The target is isomaltosyltransferase (CtsY) from Sporosarcina globispora, or a domain of it: VEYEAEFGVQSGVSTNTNHAGYTGTGFVDGFETLGDNVAFDVSVKAAGTYTMKVRYSSGAGNGSRAIYVNNTKVTDLALPQTTSWDTWGTATFSVSLSTGLNTVKVSYDGTSSLGINFDNIAIV

The starting binder is an antibody Fv: VH: QVQLQESGPGLVKPSETLSLTCTVSGFSITSYYVHWVRQAPGKGLEWLGVIWTSGRTDYNTPFTSRLTISVDTSKNQFSLKLSSVTAADTAVYYCAREWYGYSYGPFDYWGQGTLVTVSS VL: EIVLTQSPDFQSVTPKEKVTITCRASQSIGSNIHWYQQKPDQSPKLLIKRASQSISGIPSRFSGSGSGTDFTLTINSLEAEDAATYYCHQSYKWPLTFGQGTKLEIK

Predicted starting complex, target first:
């Protein structure tokens, strides 16, 4: 299941379209201040380990973003440099989710780096 | 306090290479992108190019064969070299910092500019 | 290449008047326009980012509006110190471009 960043709950960030190759109607940029994030309501039928995929562009260099589940930080996700801002990568990690509703955030926090363009997440 | 300051020779002969340095302080050059912009006397602003934190560069089309932008992170310095100059390259040259968290975005801090005259 | 066309090229203005400057893009650029003020012999100074977003330290008399192709910088109640040249700048697509400038002078 894919969740487009531009349809998540945006805090301190905004939707833009000034690079090619995004899915949906745009991507999110503007991670400029600690605590800036996009949040998603992810519902699963059973508690367990799921694969989270983050689609992003990082044309300036290697970046990173913090991932929170239900207000607990679960990882600092590496977002390796893409060959340009019009090229998109996918970063993948395992995430534990509870039965029912989970709040998943892609956040800029004190361990995060660089501006990145954030397209979507997928939970599988 | 964020500062950018351009420096280099004010006079360059035609066909030679224009070489400038932008020295920065008050911010991490591993986190921000620096652009070069020029302004011919009495004219508007012309974007030249950018160097990303990885060292990758993007140059404005007319300059792709003549322009080199580089960085020395140990010295907090960006460099611009423009080869094969003509009188058309006479301008004030600025370095400018892109607003954090965007690409492409606005330029929040600019150097004071340095005039380079191309003349025999 | 995206061409930005400003209007007017030049305007002679009286203090306390409302002044508008327009910038038209040759294609839709969303809100990816920024405005700068440049006084004689000085570097440009960012006034407005992303069409309408305010910048800390910039007087509230400066505001921006528009999206798509048509953008406006407004100076409510002009002050003498606002005599300068104003530029719009697009960050939508490489190569980055500026408008040709609008010069404001005080009557």
């Amino acid at each position: 299941v894919e969740y487009e960043a531009e349809f998540g709950v945006q805090s301190g960030v905004s939707t833009n379209t000034n690079h090619a190759g995004y899915t949906g109607t745009g991507f999110v940029d503007g991670f400029e201040t600690l605590g800036d994030n996009v949040a998603f309501d992810v519902s699963v039928k059973a508690a367990g380990t799921y694969t989270m995929k983050v689609r992003y562009s990082s044309g300036a260099g290697n970046g990173s973003r913090a991932i929170y589940v239900n207000n607990t930080k679960v990882t600092d996700l590496a977002l390796p440099q893409t060959t340009s801002w019009d090229t998109w990568g996918t970063a993948t990690f395992s995430v534990s989710l509870s039965t029912g509703l989970n709040t998943v955030k892609v956040s800029y926090d004190g361990t995060s780096s660089l501006g990145i363009n954030f397209d979507n997440i997928a939970i599988v | 306090q964020v500062q950018l300051q351009e420096s280099g020779p004010g006079l360059v002969k035609p066909s030679e290479t224009l070489s400038l340095t932008c020295t920065v302080s008050g911010f991490s050059i591993t986190s921000y992108y620096v652009h070069w912009v020029r302004q011919a006397p009495g004219k508007g602003l012309e974007w030249l190019g950018v160097i990303w934190t990885s060292g990758r560069t993007d140059y404005n089309t007319p300059f792709t064969s003549r322009l080199t932008i580089s960085v020395d992170t140990s010295k907090n310095q960006f460099s611009l070299k423009l080869s094969s100059v003509t009188a058309a390259d006479t301008a004030v040259y600025y370095c400018a910092r892109e607003w954090y968290g965007y690409s492409y975005g606005p330029f929040d801090y600019w150097g004071q500019g340095t005039l380079v005259t191309v003349s025999s | 290449e995206i061409v930005l066309t400003q209007s007017p090229d030049f305007q002679s203005v009286t203090p306390k008047e409302k002044v508008t400057i327009t910038c038209r893009a040759s294609q839709s650029i969303g809100s990816n326009i920024h405005w700068y003020q440049q006084k004689p012999d000085q570097s440009p100074k960012l006034l407005i980012k992303r069409a309408s977003q305010s910048i800390s330290g910039i007087p509230s008399r400066f505001s921006g509006s528009g999206s798509g192709t048509d953008f406006t910088l407004t100076i409510n109640s002009l002050e003498a110190e606002d005599a300068a040249t104003y530029y719009c700048h697009q960050s939508y697509k490489w190569p980055l471009t500026f408008g040709q400038g609008t010069k404001l002078e005080i009557k």

Numbering runs sequentially along each chain. The target's site combines a polar patch (Asn16, Asn18, His19), acidic Asp29 and Glu32, accessible backbone at Gly30 and Ala60, and packing surfaces at Trp85, Tyr108 and Leu114. All structures and outcomes here are model predictions, untested by experiment. Each candidate is compared with the parent sequence, the best design so far.

Problem. With heavy-chain S54T, is binding tightened or loosened?

Solution. Loosened, the prediction says. In CDR-H2, Ser54 hydrogen-bonds to target Gln81 and the backbone of target Ala60. Threonine keeps Gln81 but loses Ala60, perhaps because its extra methyl crowds this close backbone approach. Serine stays.

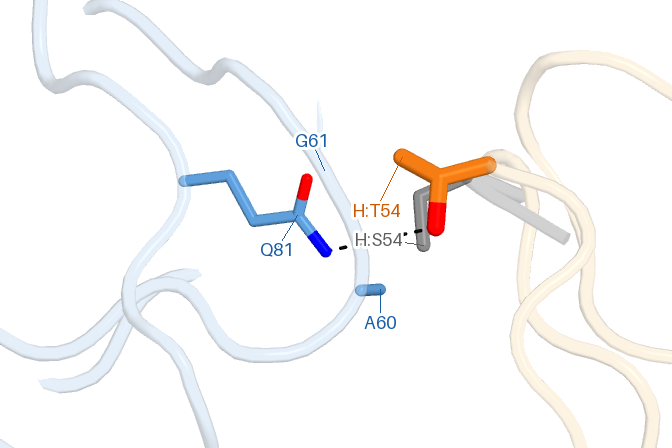
Heavy-chain S54T near target Ala60 and Gln81, with the old side chain gray, the new orange and target residues blue. Throughout, dashed lines are the polar contacts of just the one model drawn; the text counts only contacts that most of the models share.

Problem. How would you rate heavy-chain S31H with S103A?

Solution. Slightly harmful to predicted binding, so neither is kept. Position 31 in CDR-H1 only grazes target Leu114 either way. In CDR-H3, Ala103 still rests against target Trp85 but lacks serine's hydrogen bond to it.

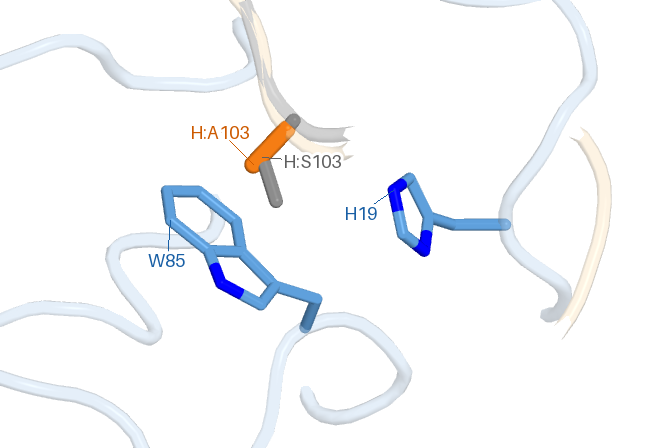
Heavy-chain S103A beside target His19 and Trp85.

Problem. What happens when the binder carries heavy-chain T30Y?

Solution. Predicted binding deteriorates sharply, and the swap is dropped. Thr30 in CDR-H1 merely brushes target Leu114. The tyrosine candidate cannot be placed reliably on the target, so contacts offer no explanation.

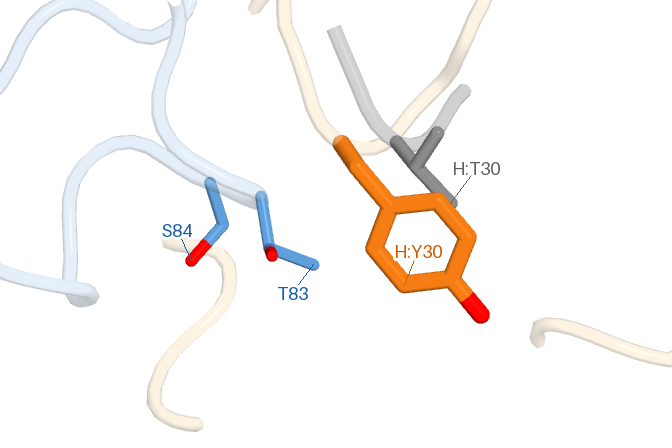
Heavy-chain T30Y with target Thr83 and Ser84, the old binder overlaid on the new pose.

Problem. Imagine the parent sequence with only heavy-chain S103A. How would its affinity compare?

Solution. Slightly lower, as modelled, so serine remains. Alanine preserves the backbone hydrogen bond to target His19 but again loses the bond to target Trp85. Removing this hydroxyl seems enough to explain the earlier pair's decline.

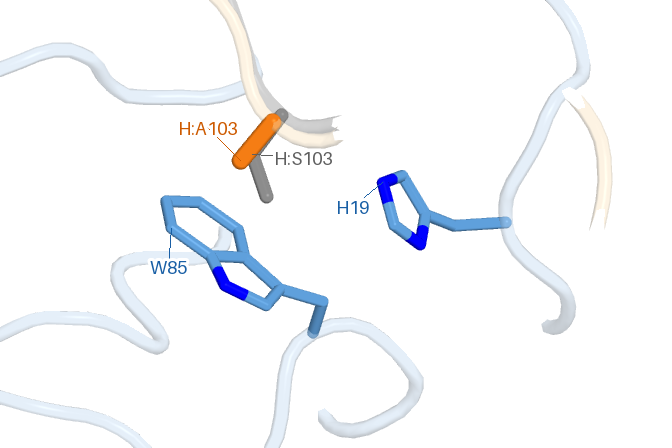
Heavy-chain S103A alone, with target His19 and Trp85.

Problem. Does heavy-chain G101A tighten or loosen binding?

Solution. It loosens in the model. Ala101 retains glycine's backbone bond to target Gly30 and adds packing against Gly30 and Glu32. Its neighbors gain some contacts, but heavy-chain Tyr100 loses its bond to target Leu114, and heavy-chain Tyr102 its packing against target Glu32. The methyl may unsettle a closely fitted loop. Glycine stays.

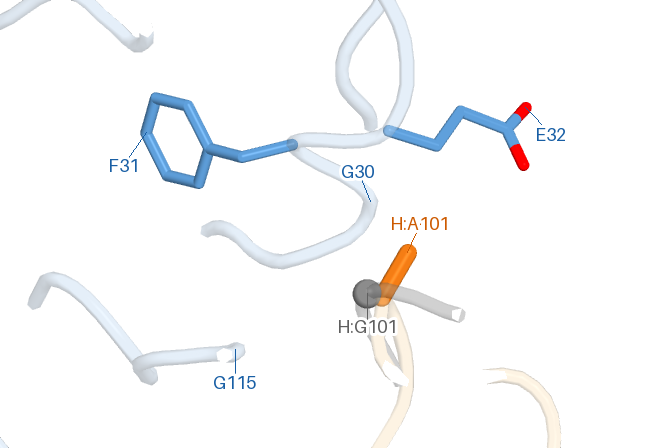
Heavy-chain G101A near target Gly30 and Glu32.

Problem. How would you rate heavy-chain V34M and E98Q together with light-chain I33L, K93S and W94R?

Solution. Beneficial to predicted binding, and all five enter the parent sequence. None of these positions touches the target steadily, before or after. Among other shifts, heavy-chain Thr53 now meets target Leu114, while heavy-chain Ser103 trades its bond to target Trp85 for side-chain contact with target His19. The effect may be indirect, through loop shape, and no single swap can claim it.

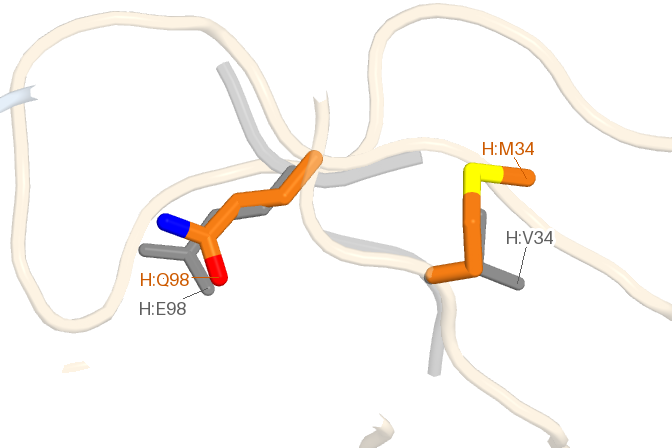
Heavy-chain V34M and E98Q, with no target residue close enough to draw.

Problem. What happens to binding with heavy-chain Y100F?

Solution. It is predicted to improve slightly, and Phe100 is carried forward. The ring still lies against target Glu32, Tyr108 and Leu114, although the hydrogen bonds to Tyr108 and the Leu114 backbone disappear. Those bonds may barely repay the cost of stripping water from the hydroxyl.

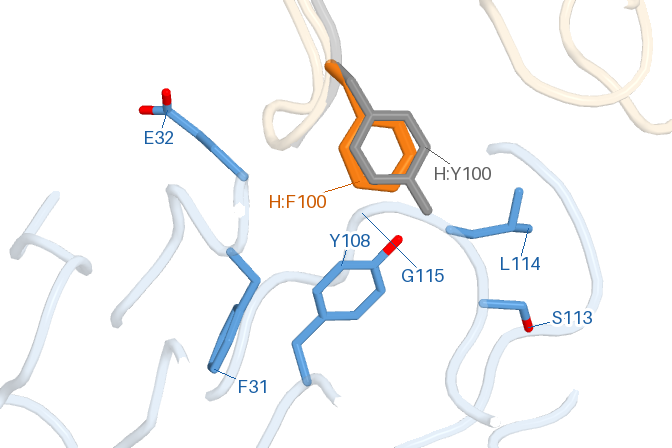
Heavy-chain Y100F among target Glu32, Tyr108 and Leu114.

Problem. Imagine a candidate differing only by heavy-chain R56Q. How would its affinity compare?

Solution. Computed affinity is roughly unchanged, so the parent sequence stands. Arg56 in CDR-H2 bonds to the backbone of target Gly59, whereas glutamine bonds to target Gln81. Light-chain Arg94 also gains a salt bridge to target Asp86. These polar exchanges plausibly balance out.

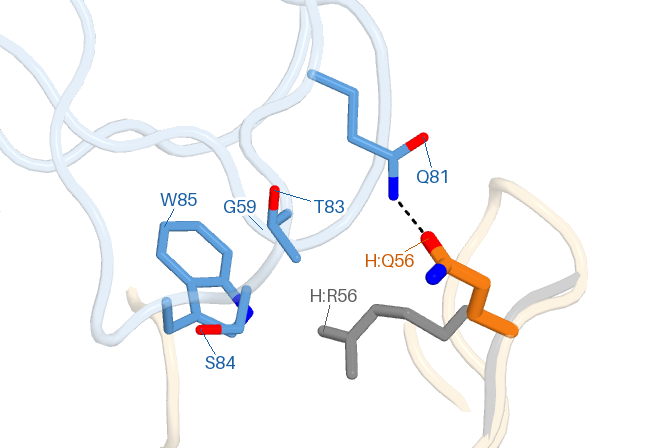
Heavy-chain R56Q near target Gly59 and Gln81.

Problem. With heavy-chain M34V and light-chain S93K, is binding tightened or loosened?

Solution. Seemingly neither, by prediction, and the parent sequence is retained. Both swaps restore starting residues at positions without steady target contact. Light-chain Arg94 gains the bridge to target Asp86, while other contacts lapse, including light-chain Asn32's bond to target Asn16.

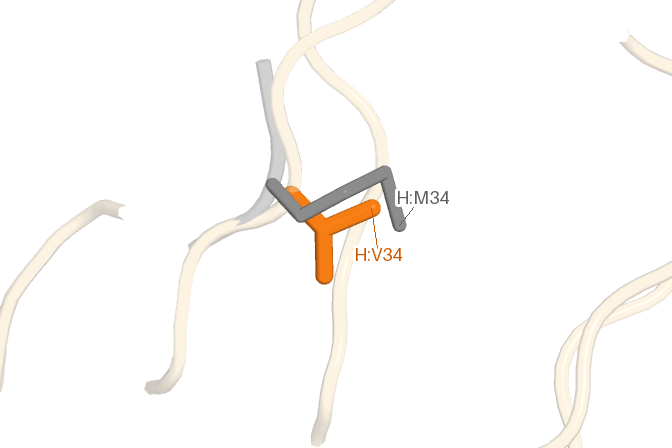
Heavy-chain M34V, with no target residue near enough to show.

Problem. How would you rate heavy-chain M34V, F100Y and S103A together?

Solution. Very harmful to modelled binding, so the set is discarded. Tyr100 regains its hydrogen bonds, but Ala103 loses serine's bond to target His19, and packing elsewhere against target His19, Trp85 and Leu114 thins. Tyrosine and alanine are each mildly unfavorable at these positions in earlier comparisons, and their costs may compound.

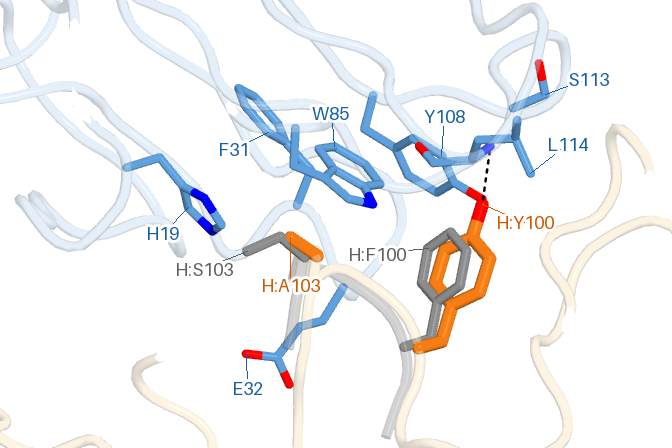
Heavy-chain F100Y and S103A with target His19, Trp85 and Tyr108.

Problem. What happens when the binder carries heavy-chain M34V, Q98H and F100Y?

Solution. Predicted binding deteriorates, and the candidate is set aside. Positions 34 and 98 still make no steady target contact, and Tyr100 recovers its bonds. Despite gains elsewhere, heavy-chain Tyr33 and Thr53 lose their packing against target Trp85 and Leu114, respectively. The blame cannot be assigned to one swap.

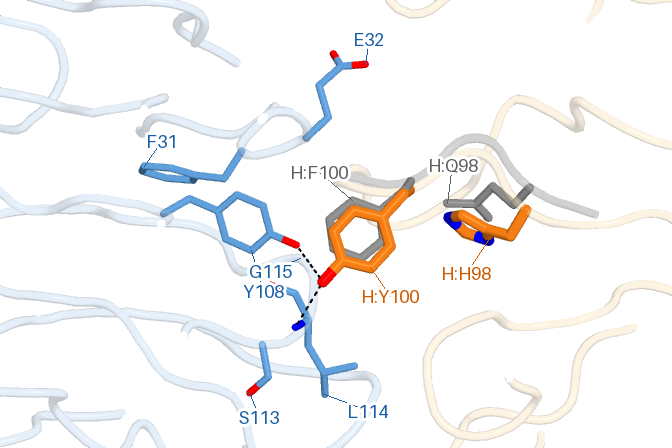
Heavy-chain F100Y and Q98H with target Glu32, Tyr108 and Leu114.

Problem. Imagine heavy-chain M34V combined with light-chain N32D and S93K. How would affinity compare?

Solution. Higher, as computed, and this becomes the parent sequence. Since M34V and S93K together are neutral, N32D in CDR-L1 is the likely cause. Asp32, like asparagine, hydrogen-bonds to target Asn16. A charged acceptor may strengthen that bond, though the contacts alone do not establish why it helps.

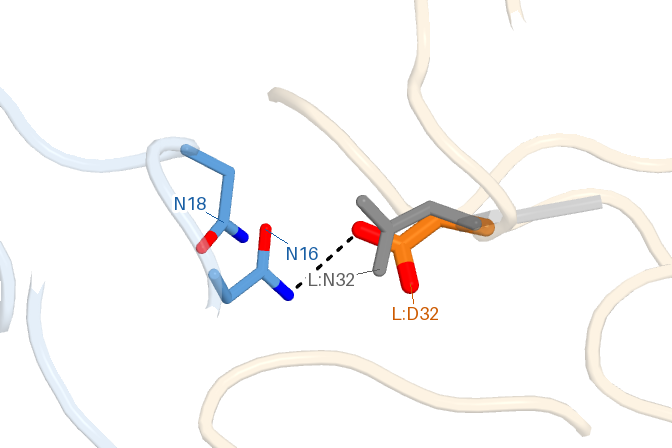
Light-chain N32D beside target Asn16 and Asn18.

Problem. With heavy-chain R56Q and F100Y plus light-chain K93R, is binding tightened or loosened?

Solution. Apparently neither in the model, so none is adopted. Gln56 exchanges arginine's contacts with target Gly59 and Ser84 for bonds to Gln81 and the Thr83 backbone. Tyr100 restores its hydroxyl bonds, and light-chain position 93 still has no steady target partner. Small effects may cancel.

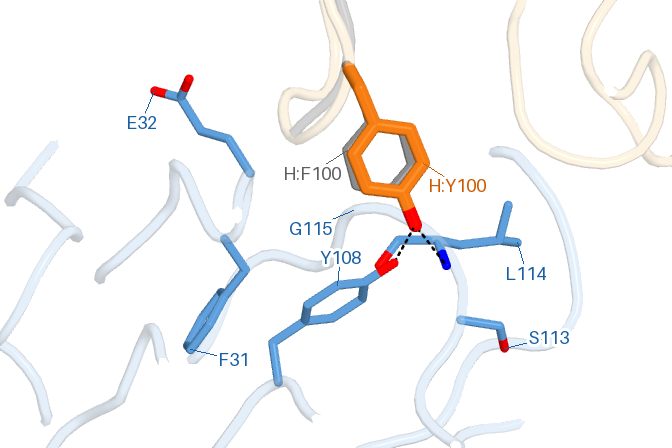
Heavy-chain F100Y among target Glu32, Tyr108 and Leu114.

Problem. How would you rate light-chain Y92T?

Solution. Slightly harmful to predicted binding, so tyrosine stays. Tyr92 in CDR-L3 lies across target Thr17 and Asn18 and hydrogen-bonds to both. Threonine, probably too short to cover this patch, keeps only its backbone bond to Asn18. Light-chain Asp32 also loses its bond to target Asn16.

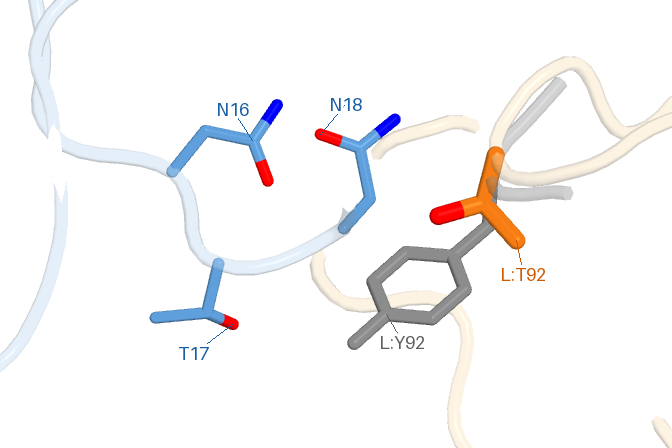
Light-chain Y92T near target Asn16, Thr17 and Asn18.

The best design overall carries heavy-chain E98Q and Y100F with light-chain N32D, I33L and W94R, and is predicted to bind far better than the start: VH: QVQLQESGPGLVKPSETLSLTCTVSGFSITSYYVHWVRQAPGKGLEWLGVIWTSGRTDYNTPFTSRLTISVDTSKNQFSLKLSSVTAADTAVYYCARQWFGYSYGPFDYWGQGTLVTVSS VL: EIVLTQSPDFQSVTPKEKVTITCRASQSIGSDLHWYQQKPDQSPKLLIKRASQSISGIPSRFSGSGSGTDFTLTINSLEAEDAATYYCHQSYKRPLTFGQGTKLEIK

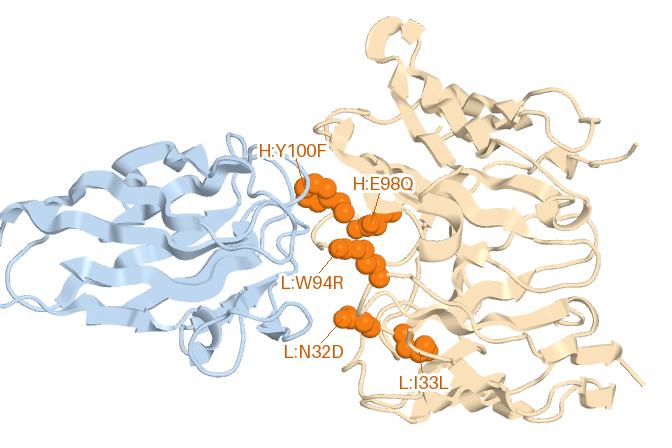
The final complex, with the target pale blue, the binder pale orange and side chains that differ from the start as orange spheres.

What does this target want? In the confidently modelled interface, heavy-chain Tyr33 and Trp52 cover target Ala60, while heavy-chain Thr53 and Ser54 bond to its backbone. CDR-H3 reaches from target His19 to Glu32 and Leu114, and light-chain Lys49 and Arg94 form salt bridges with target Glu32 and Asp86.

On the heavy chain, the predictions favor serine at 54 and 103, glycine at 101 and an aromatic ring at 100, narrowly phenylalanine, while 56 accepts arginine or glutamine. On the light chain, they favor aspartate at 32 and tyrosine at 92. They argue against tyrosine at heavy-chain 30, an extra methyl at heavy-chain 54 or 101, and removing the hydroxyl of heavy-chain Ser103.